User: The target is the barstar (barnase inhibitor) domain-containing protein from Arenimonas.

Target sequence: MSVLWFDGLLTQVHDAGVYFLPDDDIDELHEAAAVNRFPCLRVDLAGVRDKPGLLTKLSSVLELPQYFGNNWDALADVLGDLRMADTKGLVLLIEHSDDLREHARADFKAAMEVLQAASQEWAQRGAPFWAFIALSEPEFDALDAGP

Starting binder: SIEDAFESFVYPEFTWEPFSLGGSSSRRDRRIYRIRFPDSELLKYSDEELLEIGREYRRLNDDDDDDDDDDAFPFRFRQAQRLRQRLRQQRRQ

Structure prediction before any mutation:
């Protein structure tokens, strides 16, 4: 069985962060997470168009406590304190973010920066925190044109 | 304006850059994109300027019930402080 290129990547704490990923790579990412025994949590944002919807979905997927404050600062704190599967690493797979990116671009940017901050905090403890934003093939291909 | 300065600090544009893993010849053309939040955006205002921006924004918007929607400012302020601290520590080498 050939080694997937994600297998070697997911253990690299220095490279952990927030990434755009094409839909075609989703299955390989899941397999790599499983091989490394990292939880891979799916965050399906279909139909989510605003900050409350995003925070509700994240709270559900991450099983956040009822006292979660539903703000960016609270989200950053909780993500930094998460303990998953003996703290080896974590993968968030964020799908169908197109409505959020279209209707609440500022909230999408804030969420990505919060995820980046969480990844940096985890790296200080020697564990990778990955967030992959899945894009359709046309959207992913458009990234070559630049921001 | 104070509103413009507040929003540019709180919600900066991010960039992305290609990220390739070497090692597999069957995957040589495969890439993903790493999202970047430039340090220059976090450092564009001093602590004193940020405190003034925050005070004036709250004053101009004190009759607005959307206070929770602006909670990204405290988060970004702390990130700027953390970055300045890291840079000072790096210069001790």
């Amino acid at each position: 069985m050939s080694v997937l290129w994600f297998d070697g990547l997911l253990t690299q704490v220095h490279d952990a962060g927030v990434y755009f990923l094409p839909d075609d790579d989703i299955d390989e990412l899941h397999e790599a997470a499983a091989v490394n025994r990292f939880p891979c949590l799916r965050v399906d944002l279909a139909g989510v168009r605003d900050k409350p919807g995003l925070l509700t979905k994240l709270s559900s997927v991450l099983e956040l406590p009822q006292y979660f404050g539903n703000n960016w600062d609270a989200l950053a704190d909780v993500l930094g304190d998460l303990r998953m599967a003996d703290t080896k690493g974590l993968v968030l797979l964020i799908e169908h973010s197109d409505d959020l990116r279209e209707h609440a671009r500022a909230d999408f940017k804030a969420a990505m920066e919060v995820l980046q901050a969480a990844s940096q905090e985890w790296a200080q403890r020697g564990a990778p925190f990955w967030a992959f934003i899945a894009l359709s093939e046309p959207e992913f291909d458009a990234l070559d044109a630049g921001p | 304006s104070i509103e413009d300065a507040f929003e540019s600090f709180v919600y900066p544009e991010f960039t992305w850059e290609p990220f390739s893993l070497g090692g597999s010849s069957s995957r040589r053309d495969r890439r993903i994109y790493r999202i970047r939040f430039p340090d220059s955006e976090l450092l564009k205002y001093s602590d004193e300027e940020l405190l003034e921006i925050g005070r004036e924004y709250r004053r101009l918007n004190d009759d607005d019930d959307d206070d929770d929607d602006d909670d990204a400012f405290p988060f970004r302020f702390r990130q700027a402080q953390r970055l300045r601290q890291r840079l000072r520590q790096q210069r001790r080498q």

All structures and outcomes here are computed predictions, unconfirmed by experiment.

Does R34->I make a better, worse or equivalent binder?

Reply: Equivalent, by prediction, so the starting design remains the running best. The arginine lies against target D15 and Y19 and hydrogen-bonds to the A16 backbone. Isoleucine keeps only Y19, while binder R30 and R31 find new contacts that may compensate.

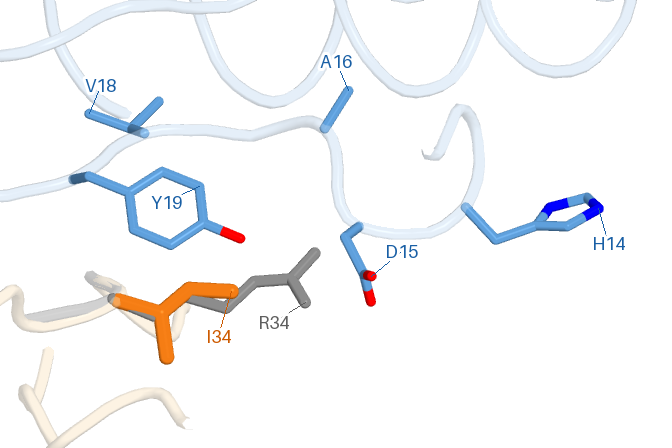
R34->I near target D15, A16 and Y19, with the old side chain gray, the new orange and target residues blue. Throughout, dashed lines are the polar contacts of just the one model drawn; some don't hold up in repeat predictions, and the text doesn't count them.

User: What happens to binding in the I32->L variant?

Reply: It likely stays put, and the swap is dropped. Leucine retains this strand position's contacts with target W5, Y19 and L21 and adds F6 and F132, though binder R31 loses its salt bridge to target D144. The greasy patch seems to accept either shape.

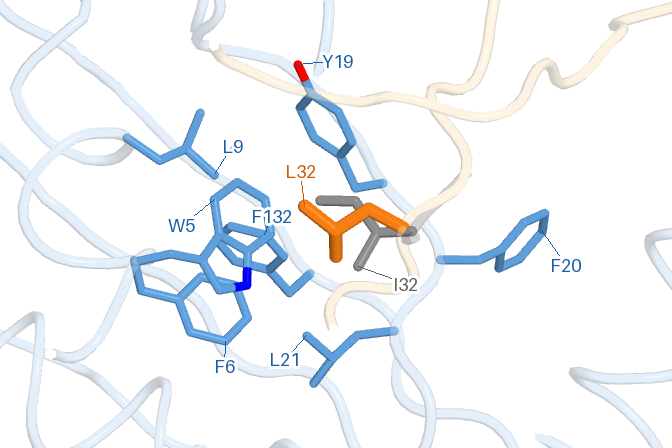
I32->L among target W5, F6, Y19, L21 and F132.

User: Is P74->Q good or bad for binding?

Reply: Good, the predictions say, and it becomes the running best. Both residues only graze target D73, so local contacts don't explain the gain. Removing proline may steady this helix, where binder D68 now forms a salt bridge with target K51.

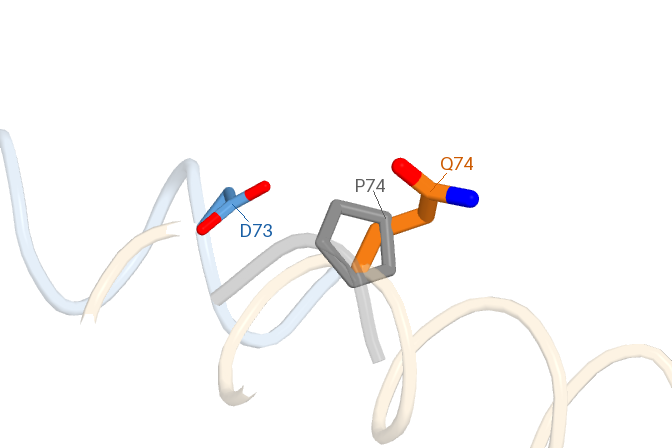
P74->Q beside target D73.

User: What is the expected affinity change for D71->T with F75->Y?

Reply: A predicted decrease, so neither is kept. Threonine gives up the aspartate's salt bridge to target K51 and its hydrogen bond to the W72 backbone. Tyrosine keeps target W72 and V114 but trades A76 and E113 for D73. The lost charge or the added hydroxyl could be responsible.

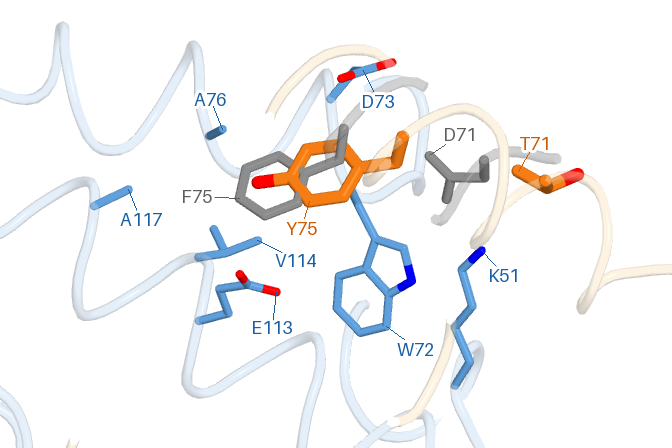
D71->T and F75->Y near target K51, W72, D73 and V114.

User: Is the variant with D68->R and R78->P going to bind the target worse?

Reply: Yes, far worse in the model, and it is discarded. Binder D68 pairs with target K51, and binder R78 with target D73 and D77; neither replacement holds a lasting contact. Binder D71 also loses its bridge to K51. Arginine may repel that lysine, and proline may disrupt the helix.

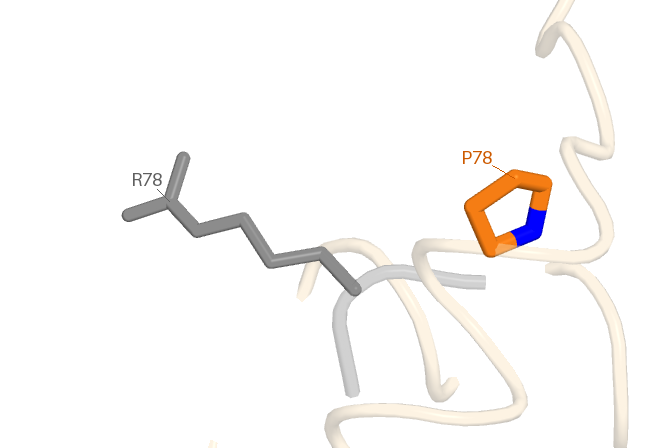
R78->P, with the old binder overlaid on the new pose and no target residue near enough to draw.

User: Does binding get worse or better with R31->T?

Reply: Most likely neither, so the running best stands. The arginine only brushes target P22, F140 and D144, and threonine just F140. Binder Y33 loses its hydrogen bond to D144 without apparent cost.

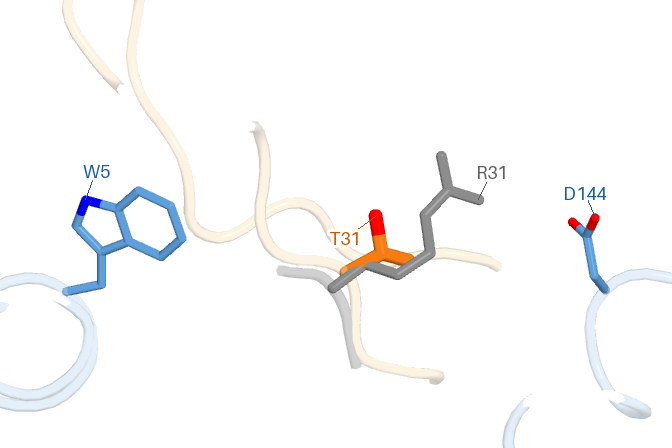
R31->T with target W5 and D144.

User: How do you rate Y11->Q with W16->S: better, worse or equivalent?

Reply: Predicted equivalent, and not adopted. Glutamine loosens the tyrosine's contact with target A106. The tryptophan covers target F20, L143, G146 and P147, whereas serine retains only F20. Despite their bulk, both rings appear dispensable.

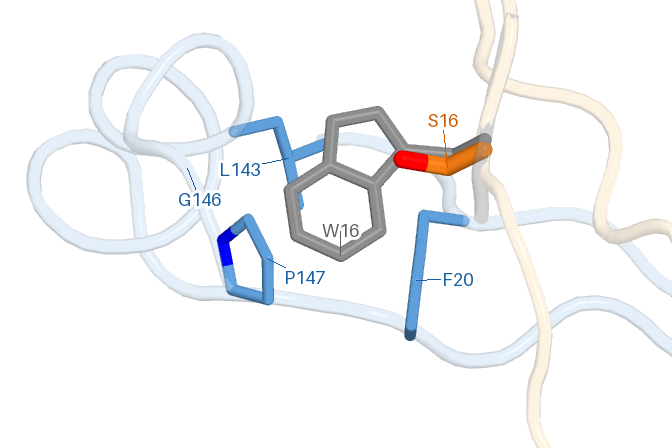
W16->S near target F20, L143, G146 and P147.

User: What happens to binding with I35->M and R76->V?

Reply: It likely falls sharply, so both are dropped. Methionine preserves the backbone pairing with target V18 and still meets F20 and M112, but loses Y19. Valine forfeits the arginine's salt bridge to target E113. Poorer strand packing, the missing charge, or both could explain it.

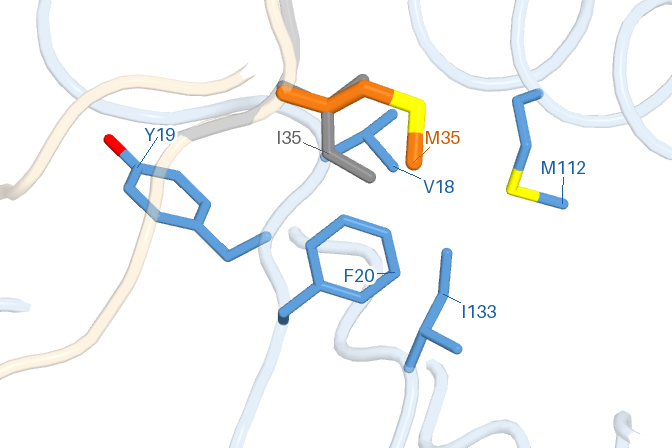
I35->M among target V18, Y19, F20 and M112.

User: Good or bad for binding: E13->N with R82->A?

Reply: Neither, as modelled, and the running best is unchanged. In this loop, asparagine replaces salt bridges to target R105 and K109 with a hydrogen bond to K109, which seems enough. Binder position 82 has no stable contact with either side chain.

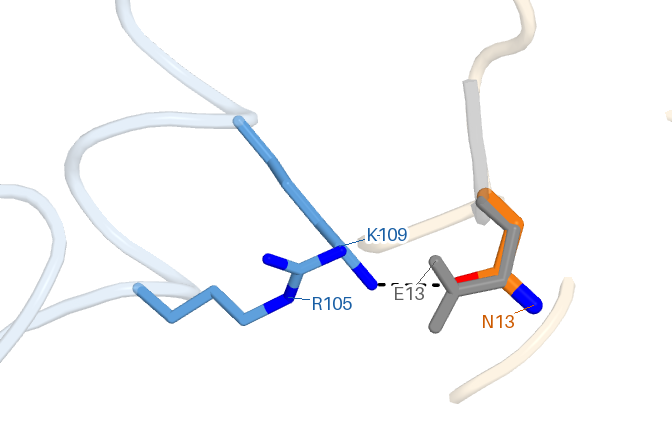
E13->N beside target R105 and K109.

User: What affinity change is expected from A72->K?

Reply: None to speak of is predicted, so alanine stays. It scarcely reaches target W72, while the longer lysine rests against W72 and A110. Lysine finds no acidic partner, and binder F14 loses contact with target F20.

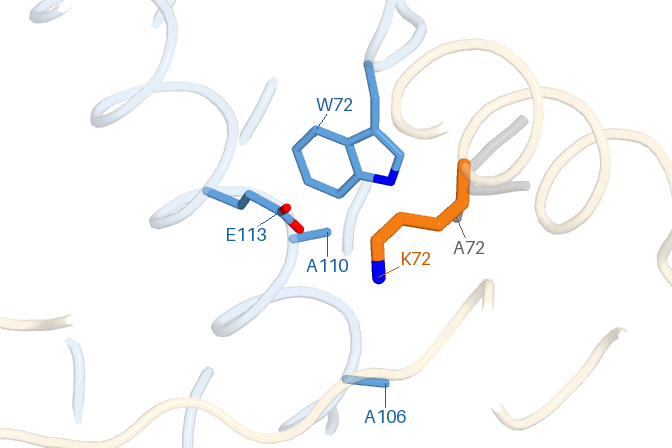
A72->K near target W72, A106 and A110.

User: Will the Y11->A variant bind worse?

Reply: No, about equally by prediction, and it is not carried forward. Alanine only skims target A106, where the tyrosine nestles. Like the earlier glutamine, it suggests this helix position needs no aromatic ring.

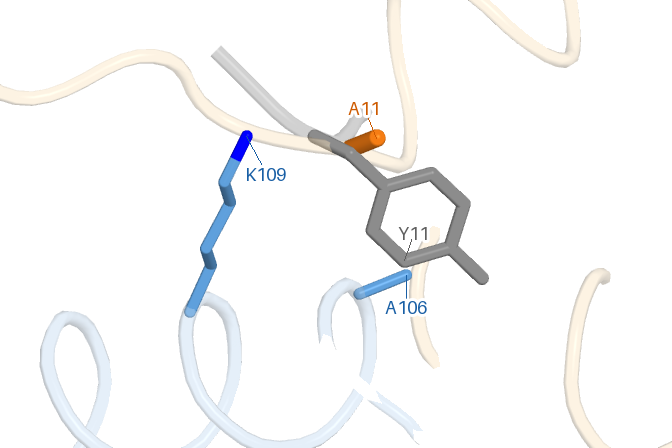
Y11->A near target A106 and K109.

User: Does binding get worse or better with P12->S and A72->R?

Reply: Better, most likely, and this becomes the running best. Proline only grazes target K109 and E113; with serine, the backbones of binder V10 and S12 hydrogen-bond to K109, although binder E13 loses its bridge there. Arginine lies against target A106 and pairs with D107, which lysine did not do. Either swap, or both, may supply the gain.

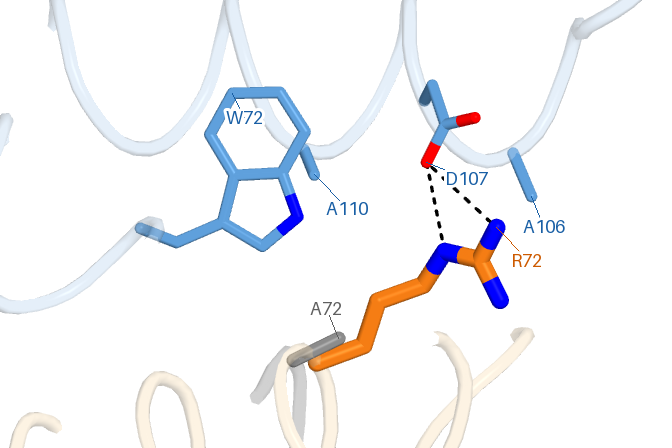
A72->R near target W72, A106 and D107.

User: Is F37->R with R72->D a better, worse or equivalent binder?

Reply: A far worse one, by prediction, so it is set aside. The loop phenylalanine sits against target M112, E113 and Q116; arginine keeps only E113, adding a salt bridge. Aspartate exchanges target A106 and D107 for a hydrogen bond to W72. Lost hydrophobic cover and an acid near D107 are both plausible causes.

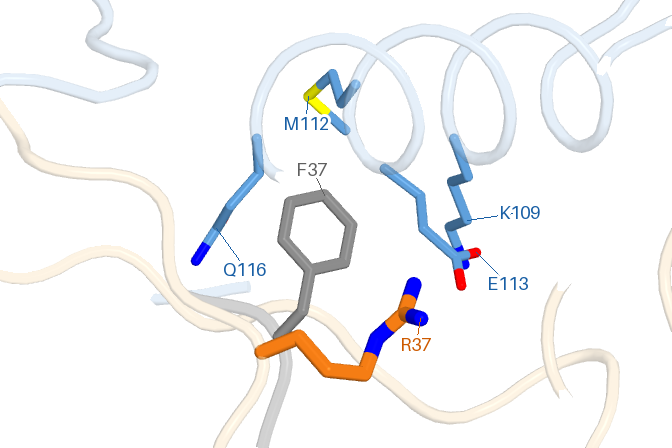
F37->R near target M112, E113 and Q116.

User: What happens to binding in the Y33->Q variant?

Reply: It likely holds steady, and tyrosine stays. Glutamine preserves the backbone pairing with target F20, the contacts with F20, F140 and L143, and the hydrogen bond to D144. The strand's backbone may matter more than the ring.

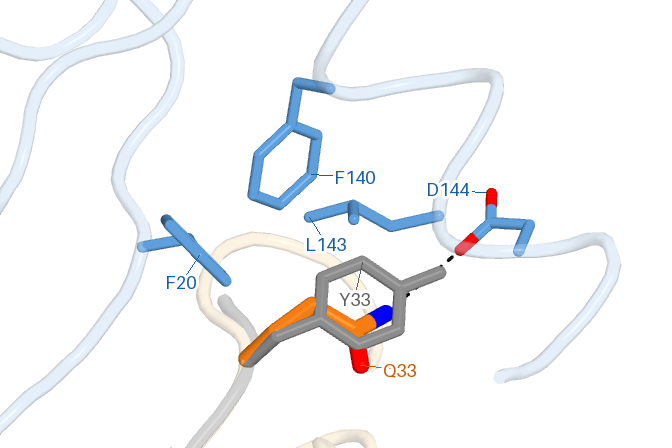
Y33->Q among target F20, F140, L143 and D144.

User: Are R30->L and I32->M together good or bad for binding?

Reply: Neither, the model suggests, so they are not kept. Leucine trades target W5 and salt bridges to D25 and E28 for F6. Methionine keeps target Y19 and exchanges L21 for L9 and F132. Binder R31 shifts from target D144 to E137 and D141, perhaps offsetting the losses.

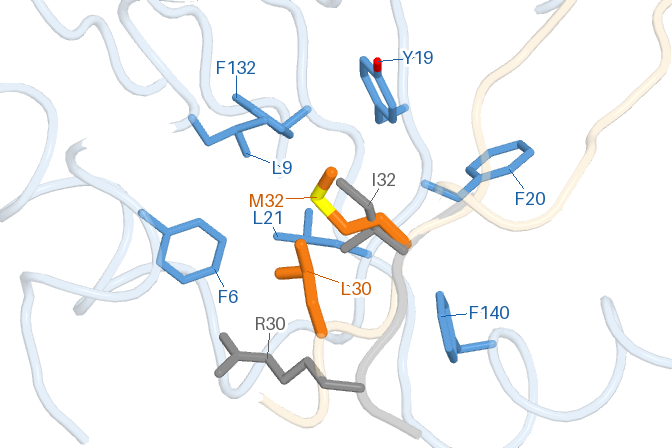
R30->L and I32->M near target F6, L9, Y19 and F132.

User: What is the expected affinity change for S24->E with R30->A?

Reply: Essentially none is predicted, and the running best stands. Binder position 24 makes no lasting contact either way. Alanine still meets target W5 but loses the bridges to D25 and E28, while binder R31 again turns to target E137. Those loop bridges look replaceable.

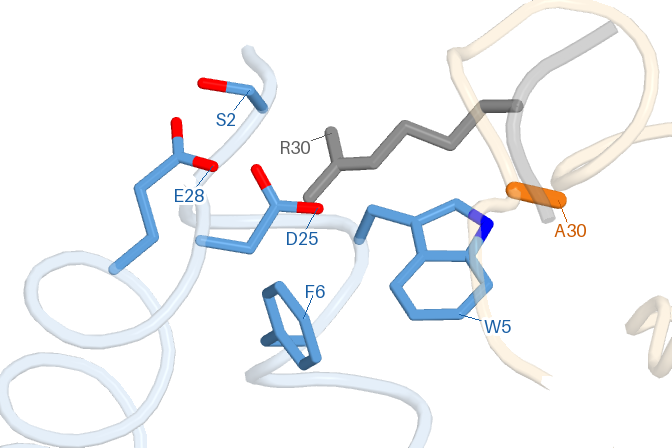
R30->A near target W5, D25 and E28.

User: Which design is best overall, and what does this target want?

Reply: The best carries P12->S, A72->R and P74->Q, and is predicted to bind far better than the start.

Final binder: SIEDAFESFVYSEFTWEPFSLGGSSSRRDRRIYRIRFPDSELLKYSDEELLEIGREYRRLNDDDDDDDDDDRFQFRFRQAQRLRQRLRQQRRQ

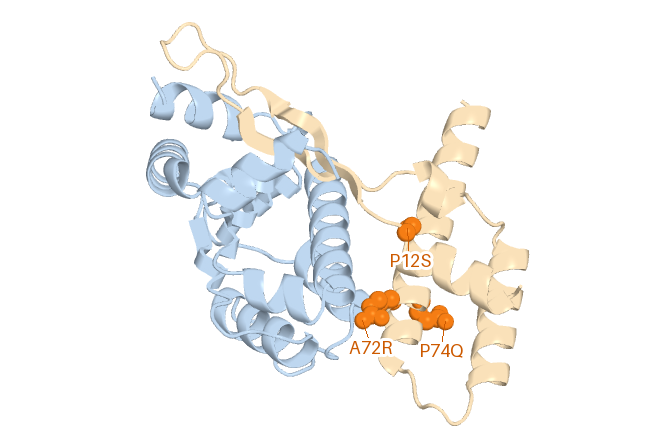
The final complex, with the target pale blue, the binder pale orange and changed side chains as orange spheres.

The predictions favor a binder strand whose positions 33 and 35 pair with the backbone of target F20 and V18. They favor hydrophobic side chains at binder I35, F37 and F75, covering the target surface around Y19, M112 and V114. The neighboring binder helix does best with complementary charges: D68 and D71 for target K51, R72 for D107, R76 for E113, and R78 for D73 and D77. The best design also offers backbone hydrogen bonds from binder V10 and S12 to target K109. These preferences come from combined swaps, so each residue's share is uncertain.

Binder positions 11, 13, 16, 30, 31 and 34 appear tolerant, position 32 accepts several aliphatic shapes, and position 33 takes glutamine. The predictions argue against proline in the contacting helix, reversing or removing its paired charges, and disturbing the hydrophobic contacts at binder positions 35, 37 and 75.